# An antibody Fv against Alba

The target is Alba, a DNA/RNA-binding protein from a Candidatus Bathyarchaeota archaeon. The site centres on one helix and takes in part of a second, along with nearby strands and loops.

Target sequence: MPESASILVGKKPVLNYVMACLTLFYSGAKEVIIKARGRAISKAVSVAEALRRGFLTDIKIKNINIGTEQVQPKDRPTPVNVSTIEITLTR

Starting Fv: VH: EVQLVQSGAEVKKPGESLKISCQAFGYGASEHLIEWIRQMPGQGLEWIGLIHPGKSVANYNENFKGQATLSADKSSSTAYLQWSSLKASDTAMYFCARKRERDVSITALVYWGQGTMVTVSS VL: DVVMTQTPLSLPVTPGEPASISCTSGQSLEHSSGDYHLHWYLQKPGQSPKLLIYKVSNRASGVPDRFSGSGSGTDFTLKISRVEAEDVGVYFCSQLDLPEFTFGQGTKLEIK

The two are predicted to dock like this:
């Protein structure tokens, strides 16, 4: 039984990621980690809050880890730095 | 064991609406997501969407927004698929399905209803 | 969205011989956790689909060991080491990009 699972927030609506987290929790995950980079960070926070406030009120935010990651865009000769977030939710 | 029992076959005319049901039996049914899949005759499977029965909140395949409406009655452990303004091309077998509880390693659809055949003809 | 392509679409097989079905996606199916949510289902004639293989290579409960799955990235394969008459039906690969499922077109396995 895995204790944690993660999702990577992208361009889909907030509700898609909320339902993804619900799928993982209902399947037995003890922790769900919401990951995001750059512009998706705001959406990741929205996902966590919507889940906690509207779906699973016993969820707690265990940890928020922020960082920087170097990525190589296909249309650029040099890497760029992007901000990252990992929000760990537990039930 | 979990069982999903669907309502019976229906014959409809173009322009009519559809409401089919999927009742869940077994332990822990009220909080699990119910998924709906369509299969047109001789063709593949199309995911319609899923619903959280406890909160009556649904996600839809973009191709079916505006046509399909998912709802649920938590007290009877029943999910519903509604389809407005049917066309002959909506003739299909409609399935409800669900993932296995408490096993995050299995993210596939494990439990399937028996299907509801819907025929739309003039 | 992700397109799942199966080959072949029709697969006639002599009983006792092996069979192989390919499922290809237009984009890598690897999740951030390193997992692939790529599943295989069998729909026998007149029945609902049944899960065969989940997450690429894991056999579902009650599935014989003649069924195996493999693959990574964009290319996945279901193999049947020795086809039996009861294996007739349509095989579907599916991808779960949580929470959404996408299915391949299906491969109809028939006995020659």

All structures here are models, and each effect on binding is predicted from them rather than measured. Binder residues are marked HC (heavy chain) or LC (light chain), and unmarked residues belong to the target. Numbering is sequential along each chain and follows no antibody scheme. Each mutant is made from and compared with the current lead, initially the starting Fv.

## The heavy-chain loops and CDR-L3

What is the verdict on HC E31I, K55I and V104W: a help, a hindrance, or neither?

Result: A predicted hindrance. In the current lead, HC Glu31 grazes Tyr26 and HC Lys55 rests on Phe55, while HC Val104 contacts Pro2 and Ser27 and forms a backbone hydrogen bond with the latter. The mutant cannot be placed reliably on the target, so it is unclear which hydrophobic replacement does the harm.

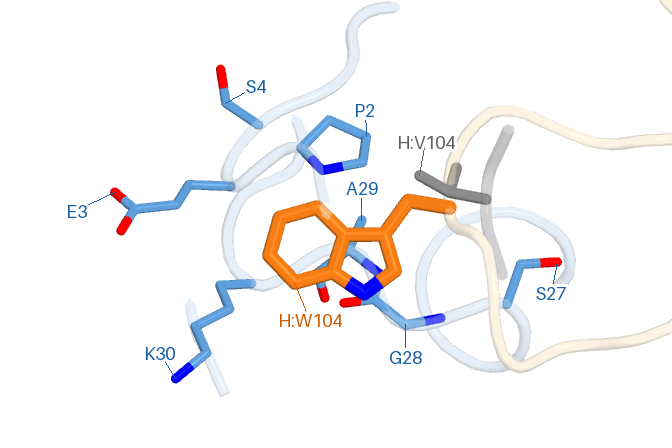
HC V104W is overlaid on the earlier pose near Pro2 and Ser27, with the old side chain gray, the new one orange and target residues blue. Each close-up shows one of several predicted models, with close polar atoms joined by dashes; a bond that most other predictions lack is treated as absent in the text.

If you tried LC D97N, L98F and E100S, what outcome would you anticipate?

Result: A decline in predicted binding. In CDR-L3, LC Asp97 and LC Glu100 both form salt bridges with Lys12, and LC Leu98 lies against Ala20, Thr23 and Leu24. The mutant has no dependable pose. Losing both charges may be costly, as may the bulkier ring.

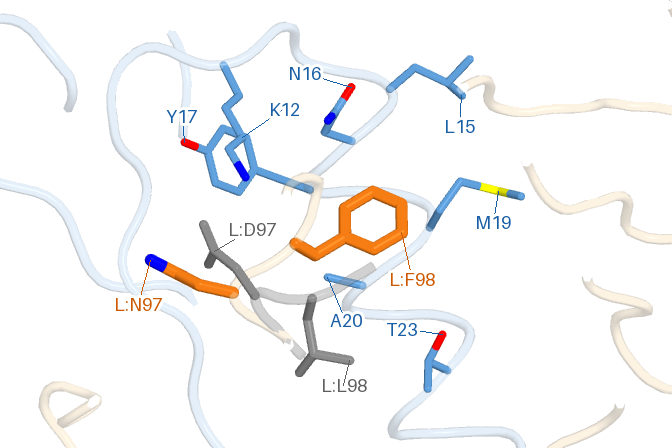
LC L98F and D97N are overlaid on the earlier pose near Lys12, Ala20 and Thr23.

Would HC V57M be considered an affinity-maturing mutation?

Result: No, it erodes predicted affinity. HC Val57 in CDR-H2 sits against Leu15 and Phe55, and with methionine the binding position becomes uncertain. Both side chains are hydrophobic, which suggests that valine's short, branched shape matters.

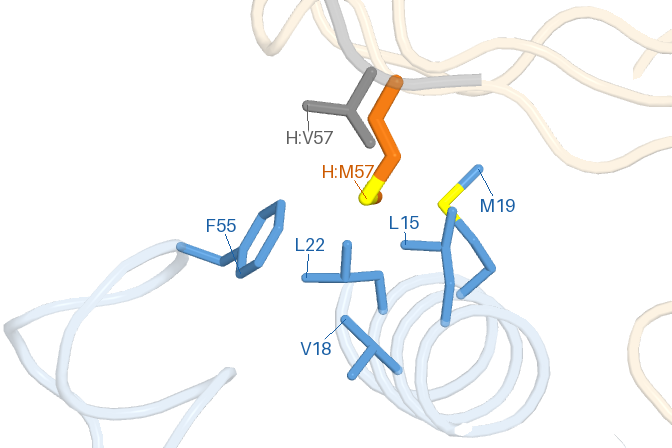
HC V57M is shown with Leu15, Met19 and Phe55.

What consequence do HC K55N, R100N and V104Y have for binding?

Result: Predicted binding becomes weaker. The mutations alter the HC Lys55 contact with Phe55, the glancing approach of HC Arg100 to Ser27, and the HC Val104 contacts with Pro2 and Ser27. No trustworthy pose emerges to distinguish the effect of two lost charges from that of a larger ring.

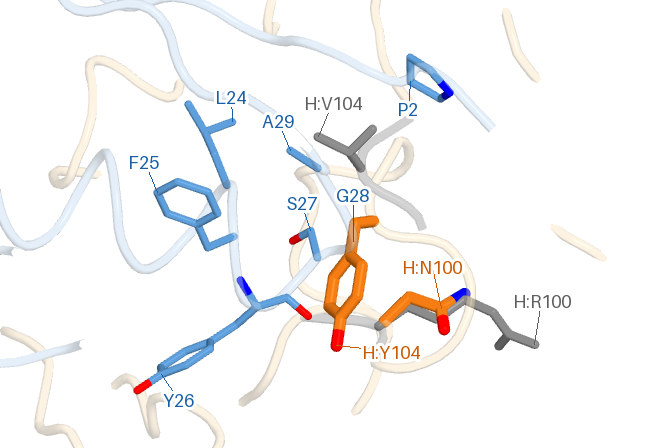
HC V104Y and R100N are overlaid on the earlier pose near Pro2, Tyr26 and Ser27.

Do HC L33Y and D103N strengthen or weaken the complex?

Result: They are predicted to weaken it. HC Leu33 in CDR-H1 meets Thr23 and Tyr26, and HC Asp103 bonds to Ser27 backbone to backbone. Asparagine could in principle keep that bond, so crowding by tyrosine is plausible, but the mutant's placement is too uncertain to confirm it.

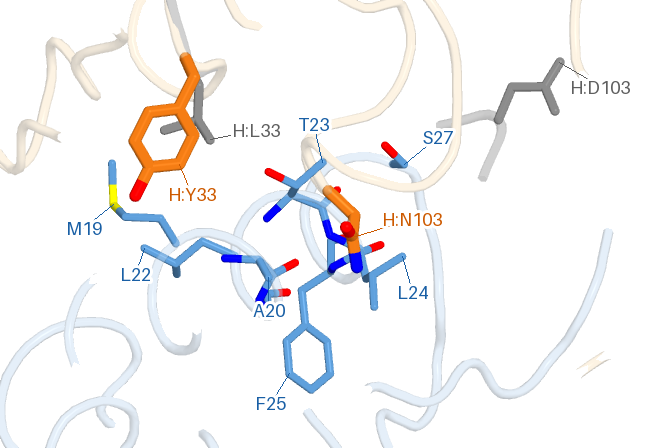
HC L33Y and D103N are overlaid on the earlier pose near Met19, Thr23 and Ser27.

## CDR-H3 and its neighbours

Are HC E31K, HC R102G and LC E100D likely to make the binder stickier?

Result: No, binding is expected to be about unchanged. HC Lys31 only brushes Tyr26, as glutamate does, and HC Gly102 keeps the backbone bond to Ser27, which needs no side chain. The shorter LC Asp100 holds the Lys12 salt bridge but drops the hydrogen bond to Asn16. New contacts with Leu22 and Gly54 may compensate.

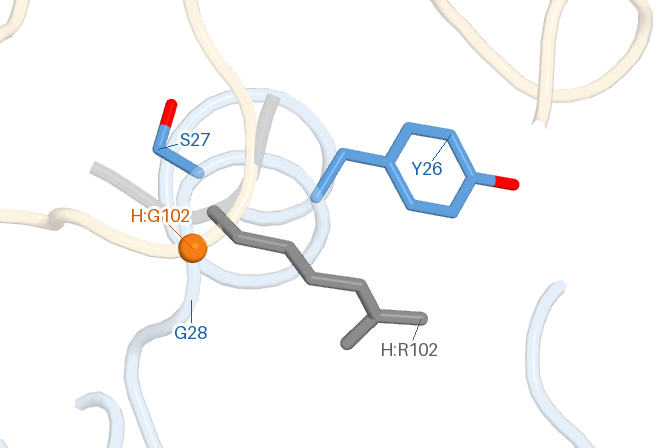
HC R102G is shown with Tyr26, Ser27 and Gly28.

Is HC R100A a help, a hindrance, or neither?

Result: Neither, really, in the prediction. HC Arg100 hardly reaches Ser27, while alanine hydrogen-bonds to it through the backbone, and HC His32 gains a bond to Tyr26. The long, charged side chain appears dispensable. The starting Fv remains the current lead.

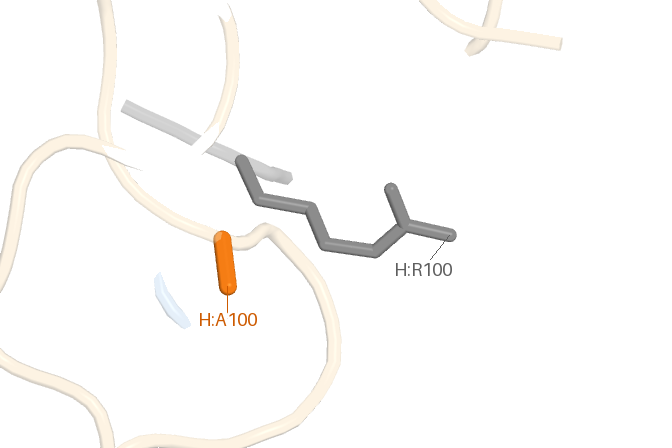
HC R100A is shown with no target residue close enough to draw.

What would you anticipate from HC T107L?

Result: A large improvement in predicted binding. HC Thr107 in CDR-H3 makes no lasting contact, whereas leucine reaches Leu24. The longer, nonpolar side chain probably covers a hydrophobic patch of the helix that threonine leaves open. This mutant becomes the current lead.

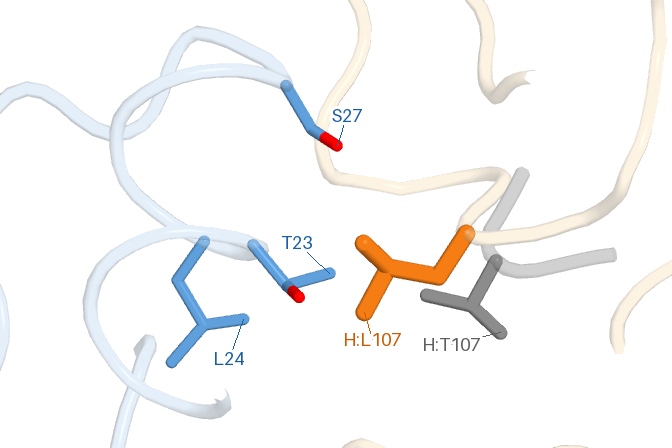
HC T107L is shown with Thr23, Leu24 and Ser27.

Would HC R102G and S105R count as affinity-maturing?

Result: No, predicted affinity stays flat. HC Gly102 again preserves the backbone bond to Ser27. HC Arg105 reaches Pro2, where serine has no steady partner, but LC His31 loses a hydrogen bond to Ser6, perhaps offsetting the gain.

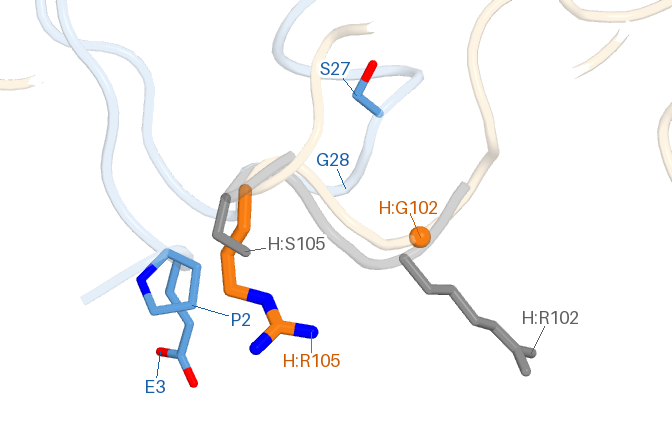
HC R102G and S105R are shown with Pro2, Glu3 and Ser27.

What do HC H52F, R100K and S105R do to binding?

Result: Essentially nothing, as modelled. HC His52 in CDR-H2 hydrogen-bonds to Tyr26 and lies against it and Phe55. Phenylalanine cannot make that bond but spreads over Met19, Leu22, Thr23 and Tyr26, possibly an even trade. HC Lys100 loses the faint Ser27 contact, and HC Arg105 again meets Pro2.

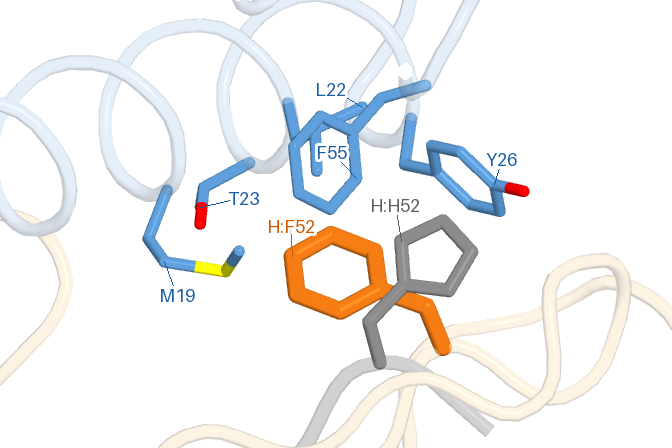
HC H52F is shown with Met19, Leu22, Thr23, Tyr26 and Phe55.

## CDR-L3 and the surrounding loops

Do HC S105R and LC P99S strengthen or weaken the complex?

Result: They are predicted to strengthen it. LC Pro99 touches Met19 and Ala20, while serine keeps only Met19, and HC position 105 has no steady contact before or after. Elsewhere, HC His32 gains Thr23 and a hydrogen bond to Ser27, and HC Val57 gains Met19, but HC Leu33 and LC Leu98 lose some helix contacts. Removing proline may let the loops resettle, though the contacts offer no clear explanation. Both mutations join the current lead.

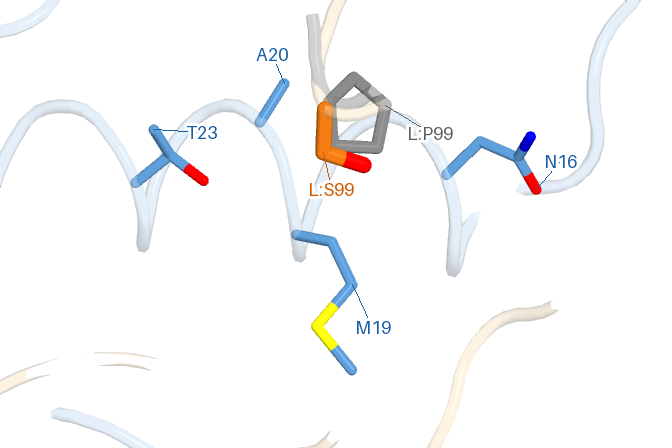
LC P99S is shown with Asn16, Met19 and Ala20.

Are HC E31Y and LC S33H likely to make the binder stickier?

Result: No, predicted binding is much the same. HC Tyr31 turns a marginal contact with Tyr26 into fuller packing, while LC His33 loses serine's slight touch on Ser4. Both positions seem peripheral.

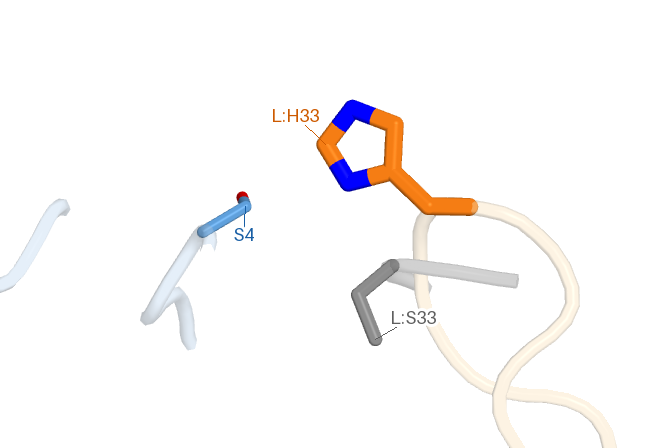
LC S33H is shown near Ser4, with the old binder overlaid on the new pose.

What is the verdict on HC L33A, HC L107Q and LC S33Q: help, hindrance, or neither?

Result: A major hindrance to predicted binding. In the current lead, HC Leu33 covers Met19 and Tyr26, HC Leu107 covers Leu24, and LC Ser33 skims Ser4. The mutant finds no reliable pose. Shortening one leucine and making the other polar probably strips away hydrophobic packing, though the three effects cannot be separated.

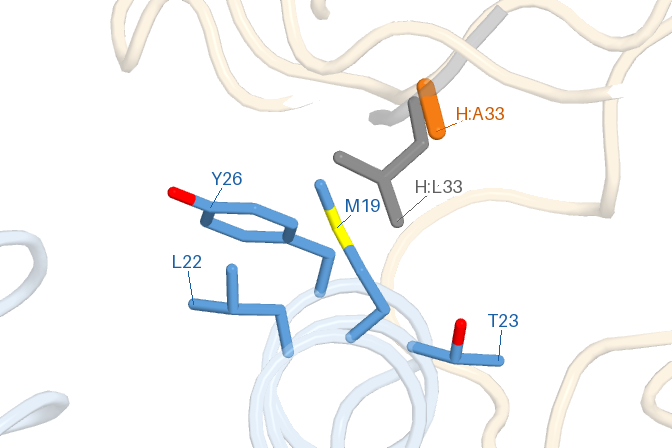
HC L33A is overlaid on the earlier pose near Met19, Thr23 and Tyr26.

If you tried HC R102G, HC V104Q and LC L98A, what would you expect?

Result: An improvement in computed binding. LC Leu98 contacts Ile7, Lys12, Tyr17 and Ala20, whereas alanine keeps Tyr17 and adds a backbone hydrogen bond to Asn16. HC Gly102 shifts its backbone bond from Ser27 to Tyr26. HC Gln104 keeps its bond to Ser27 but gives up valine's packing against Glu3, Leu24 and Ser27.

Elsewhere, HC Asn59 bonds to Asn16, HC Arg105 reaches Ala5 and HC Leu107 meets Thr23, while HC His32 and HC His52 lose some contacts. The two smaller side chains may allow a better fit, but the credit belongs to the set. All three mutations enter the current lead.

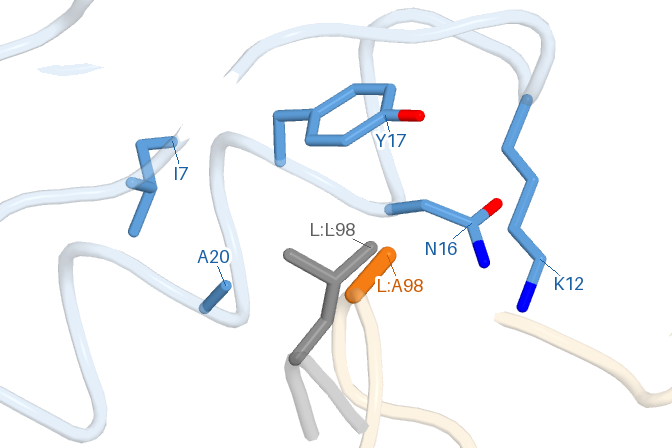
LC L98A is shown with Ile7, Lys12, Asn16, Tyr17 and Ala20.

## Across the site, from CDR-L1 to CDR-H2

Would LC E30L and H37D be considered affinity-maturing?

Result: No, computed affinity stays flat. Neither CDR-L1 position holds the target before or after. The backbone bonds from HC Asp103 and HC Gln104 to Ser27 disappear, as does the Ala5 contact, and the contacts do not explain why this costs so little.

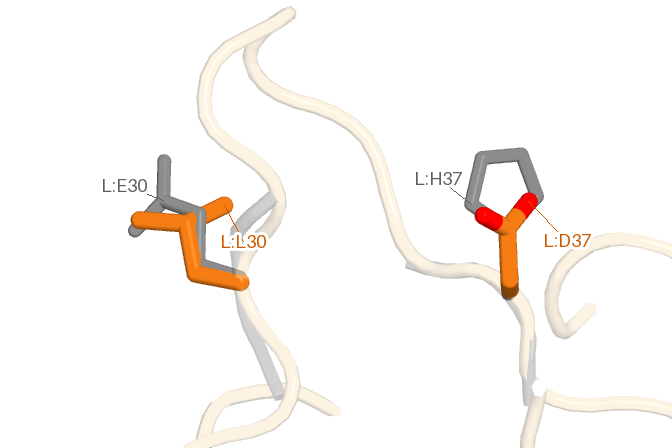
LC E30L and H37D are shown with no target residue near enough to draw.

What consequence do HC H32Q, LC S33N and LC A98G have?

Result: Predicted binding becomes much weaker. HC Gln32 still lies against Tyr26, and LC Asn33 still only grazes Ser6. LC Gly98, however, loses alanine's bond to Asn16 and its packing with Tyr17. CDR-H3 also loses contacts with Tyr26, Ala5 and Thr23, despite new packing by HC Gln104. Glycine may leave CDR-L3 too flexible, although it is not tested alone.

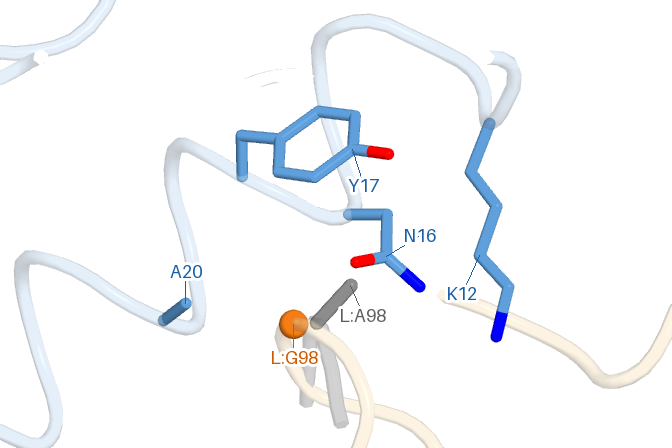
LC A98G is shown with Asn16, Tyr17 and Ala20.

Does HC V57H strengthen or weaken the complex?

Result: It is predicted to weaken it greatly. HC Val57 touches Leu15, Met19 and Phe55, but histidine retains only Phe55. Its larger, more polar ring seems a poor match for this hydrophobic patch. Together with the methionine mutant, this suggests a need for a compact, nonpolar side chain.

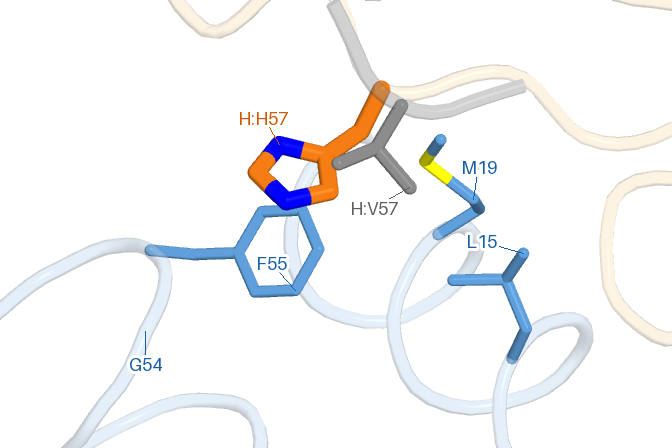
HC V57H is shown with Leu15, Met19 and Phe55.

Are LC S32D and S99G likely to make the binder stickier?

Result: No, modelled binding is about unchanged. LC Asp32 keeps one of serine's hydrogen bonds to Ser6 and adds a salt bridge with Lys35. LC Gly99 gives up the bond to Asn16 and the Met19 contact, and LC Asp1 replaces LC Asp97 as a partner for Lys12. Gains and losses may cancel, and the current lead stands.

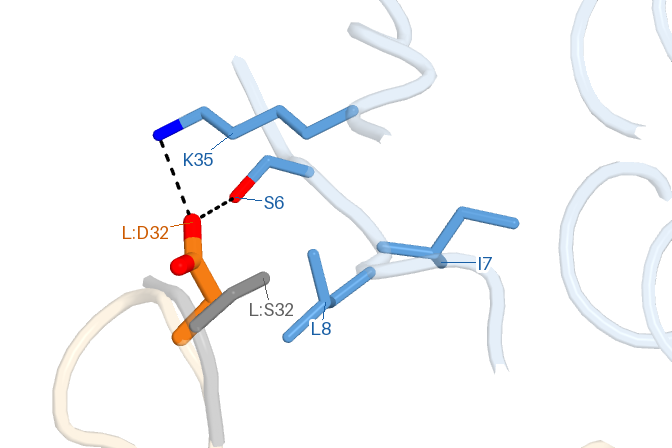
LC S32D is shown with Ser6, Leu8 and Lys35.

## The whole interface

The best design carries HC R102G, V104Q, S105R and T107L with LC L98A and P99S. It is predicted to bind far better than the starting Fv, and its interface is modelled with confidence.

Final Fv: VH: EVQLVQSGAEVKKPGESLKISCQAFGYGASEHLIEWIRQMPGQGLEWIGLIHPGKSVANYNENFKGQATLSADKSSSTAYLQWSSLKASDTAMYFCARKREGDQRILALVYWGQGTMVTVSS VL: DVVMTQTPLSLPVTPGEPASISCTSGQSLEHSSGDYHLHWYLQKPGQSPKLLIYKVSNRASGVPDRFSGSGSGTDFTLKISRVEAEDVGVYFCSQLDASEFTFGQGTKLEIK

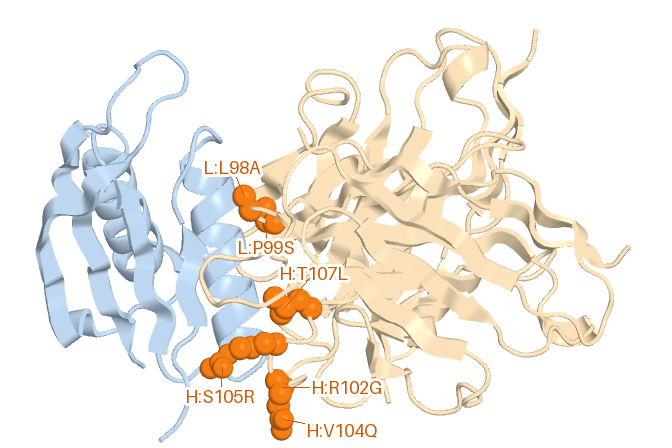
The final complex is shown with the target pale blue, the binder pale orange and side chains that differ from the start as orange spheres.

What does this target want from a binder?

The predictions favor well-fitted hydrophobic side chains along the helix from Leu15 to Ser27. The clearest evidence supports leucine at HC 107, beside Thr23 and Leu24, and valine at HC 57, against Leu15, Met19 and Phe55. HC Leu33, HC Leu50 and HC His52 extend this surface around Met19, Tyr26 and Phe55.

Polar contacts hold the two ends in the models. Acidic LC Asp97 and LC Glu100 pair with Lys12, HC Asn59 bonds to Asn16, and LC Ser32 bonds to Ser6 on the nearby strand. HC positions 102 to 104 meet Tyr26 and Ser27 through their backbones, so glycine suffices at HC 102. Small side chains, alanine at LC 98 and serine at LC 99, are favored as parts of combinations.

The predictions argue against methionine or histidine at HC 57. With less certainty, because the mutations come in groups, they also disfavor large aromatics at HC 104, replacing HC Leu33 or HC Leu107, removing both CDR-L3 acids, and trimming LC 98 to glycine.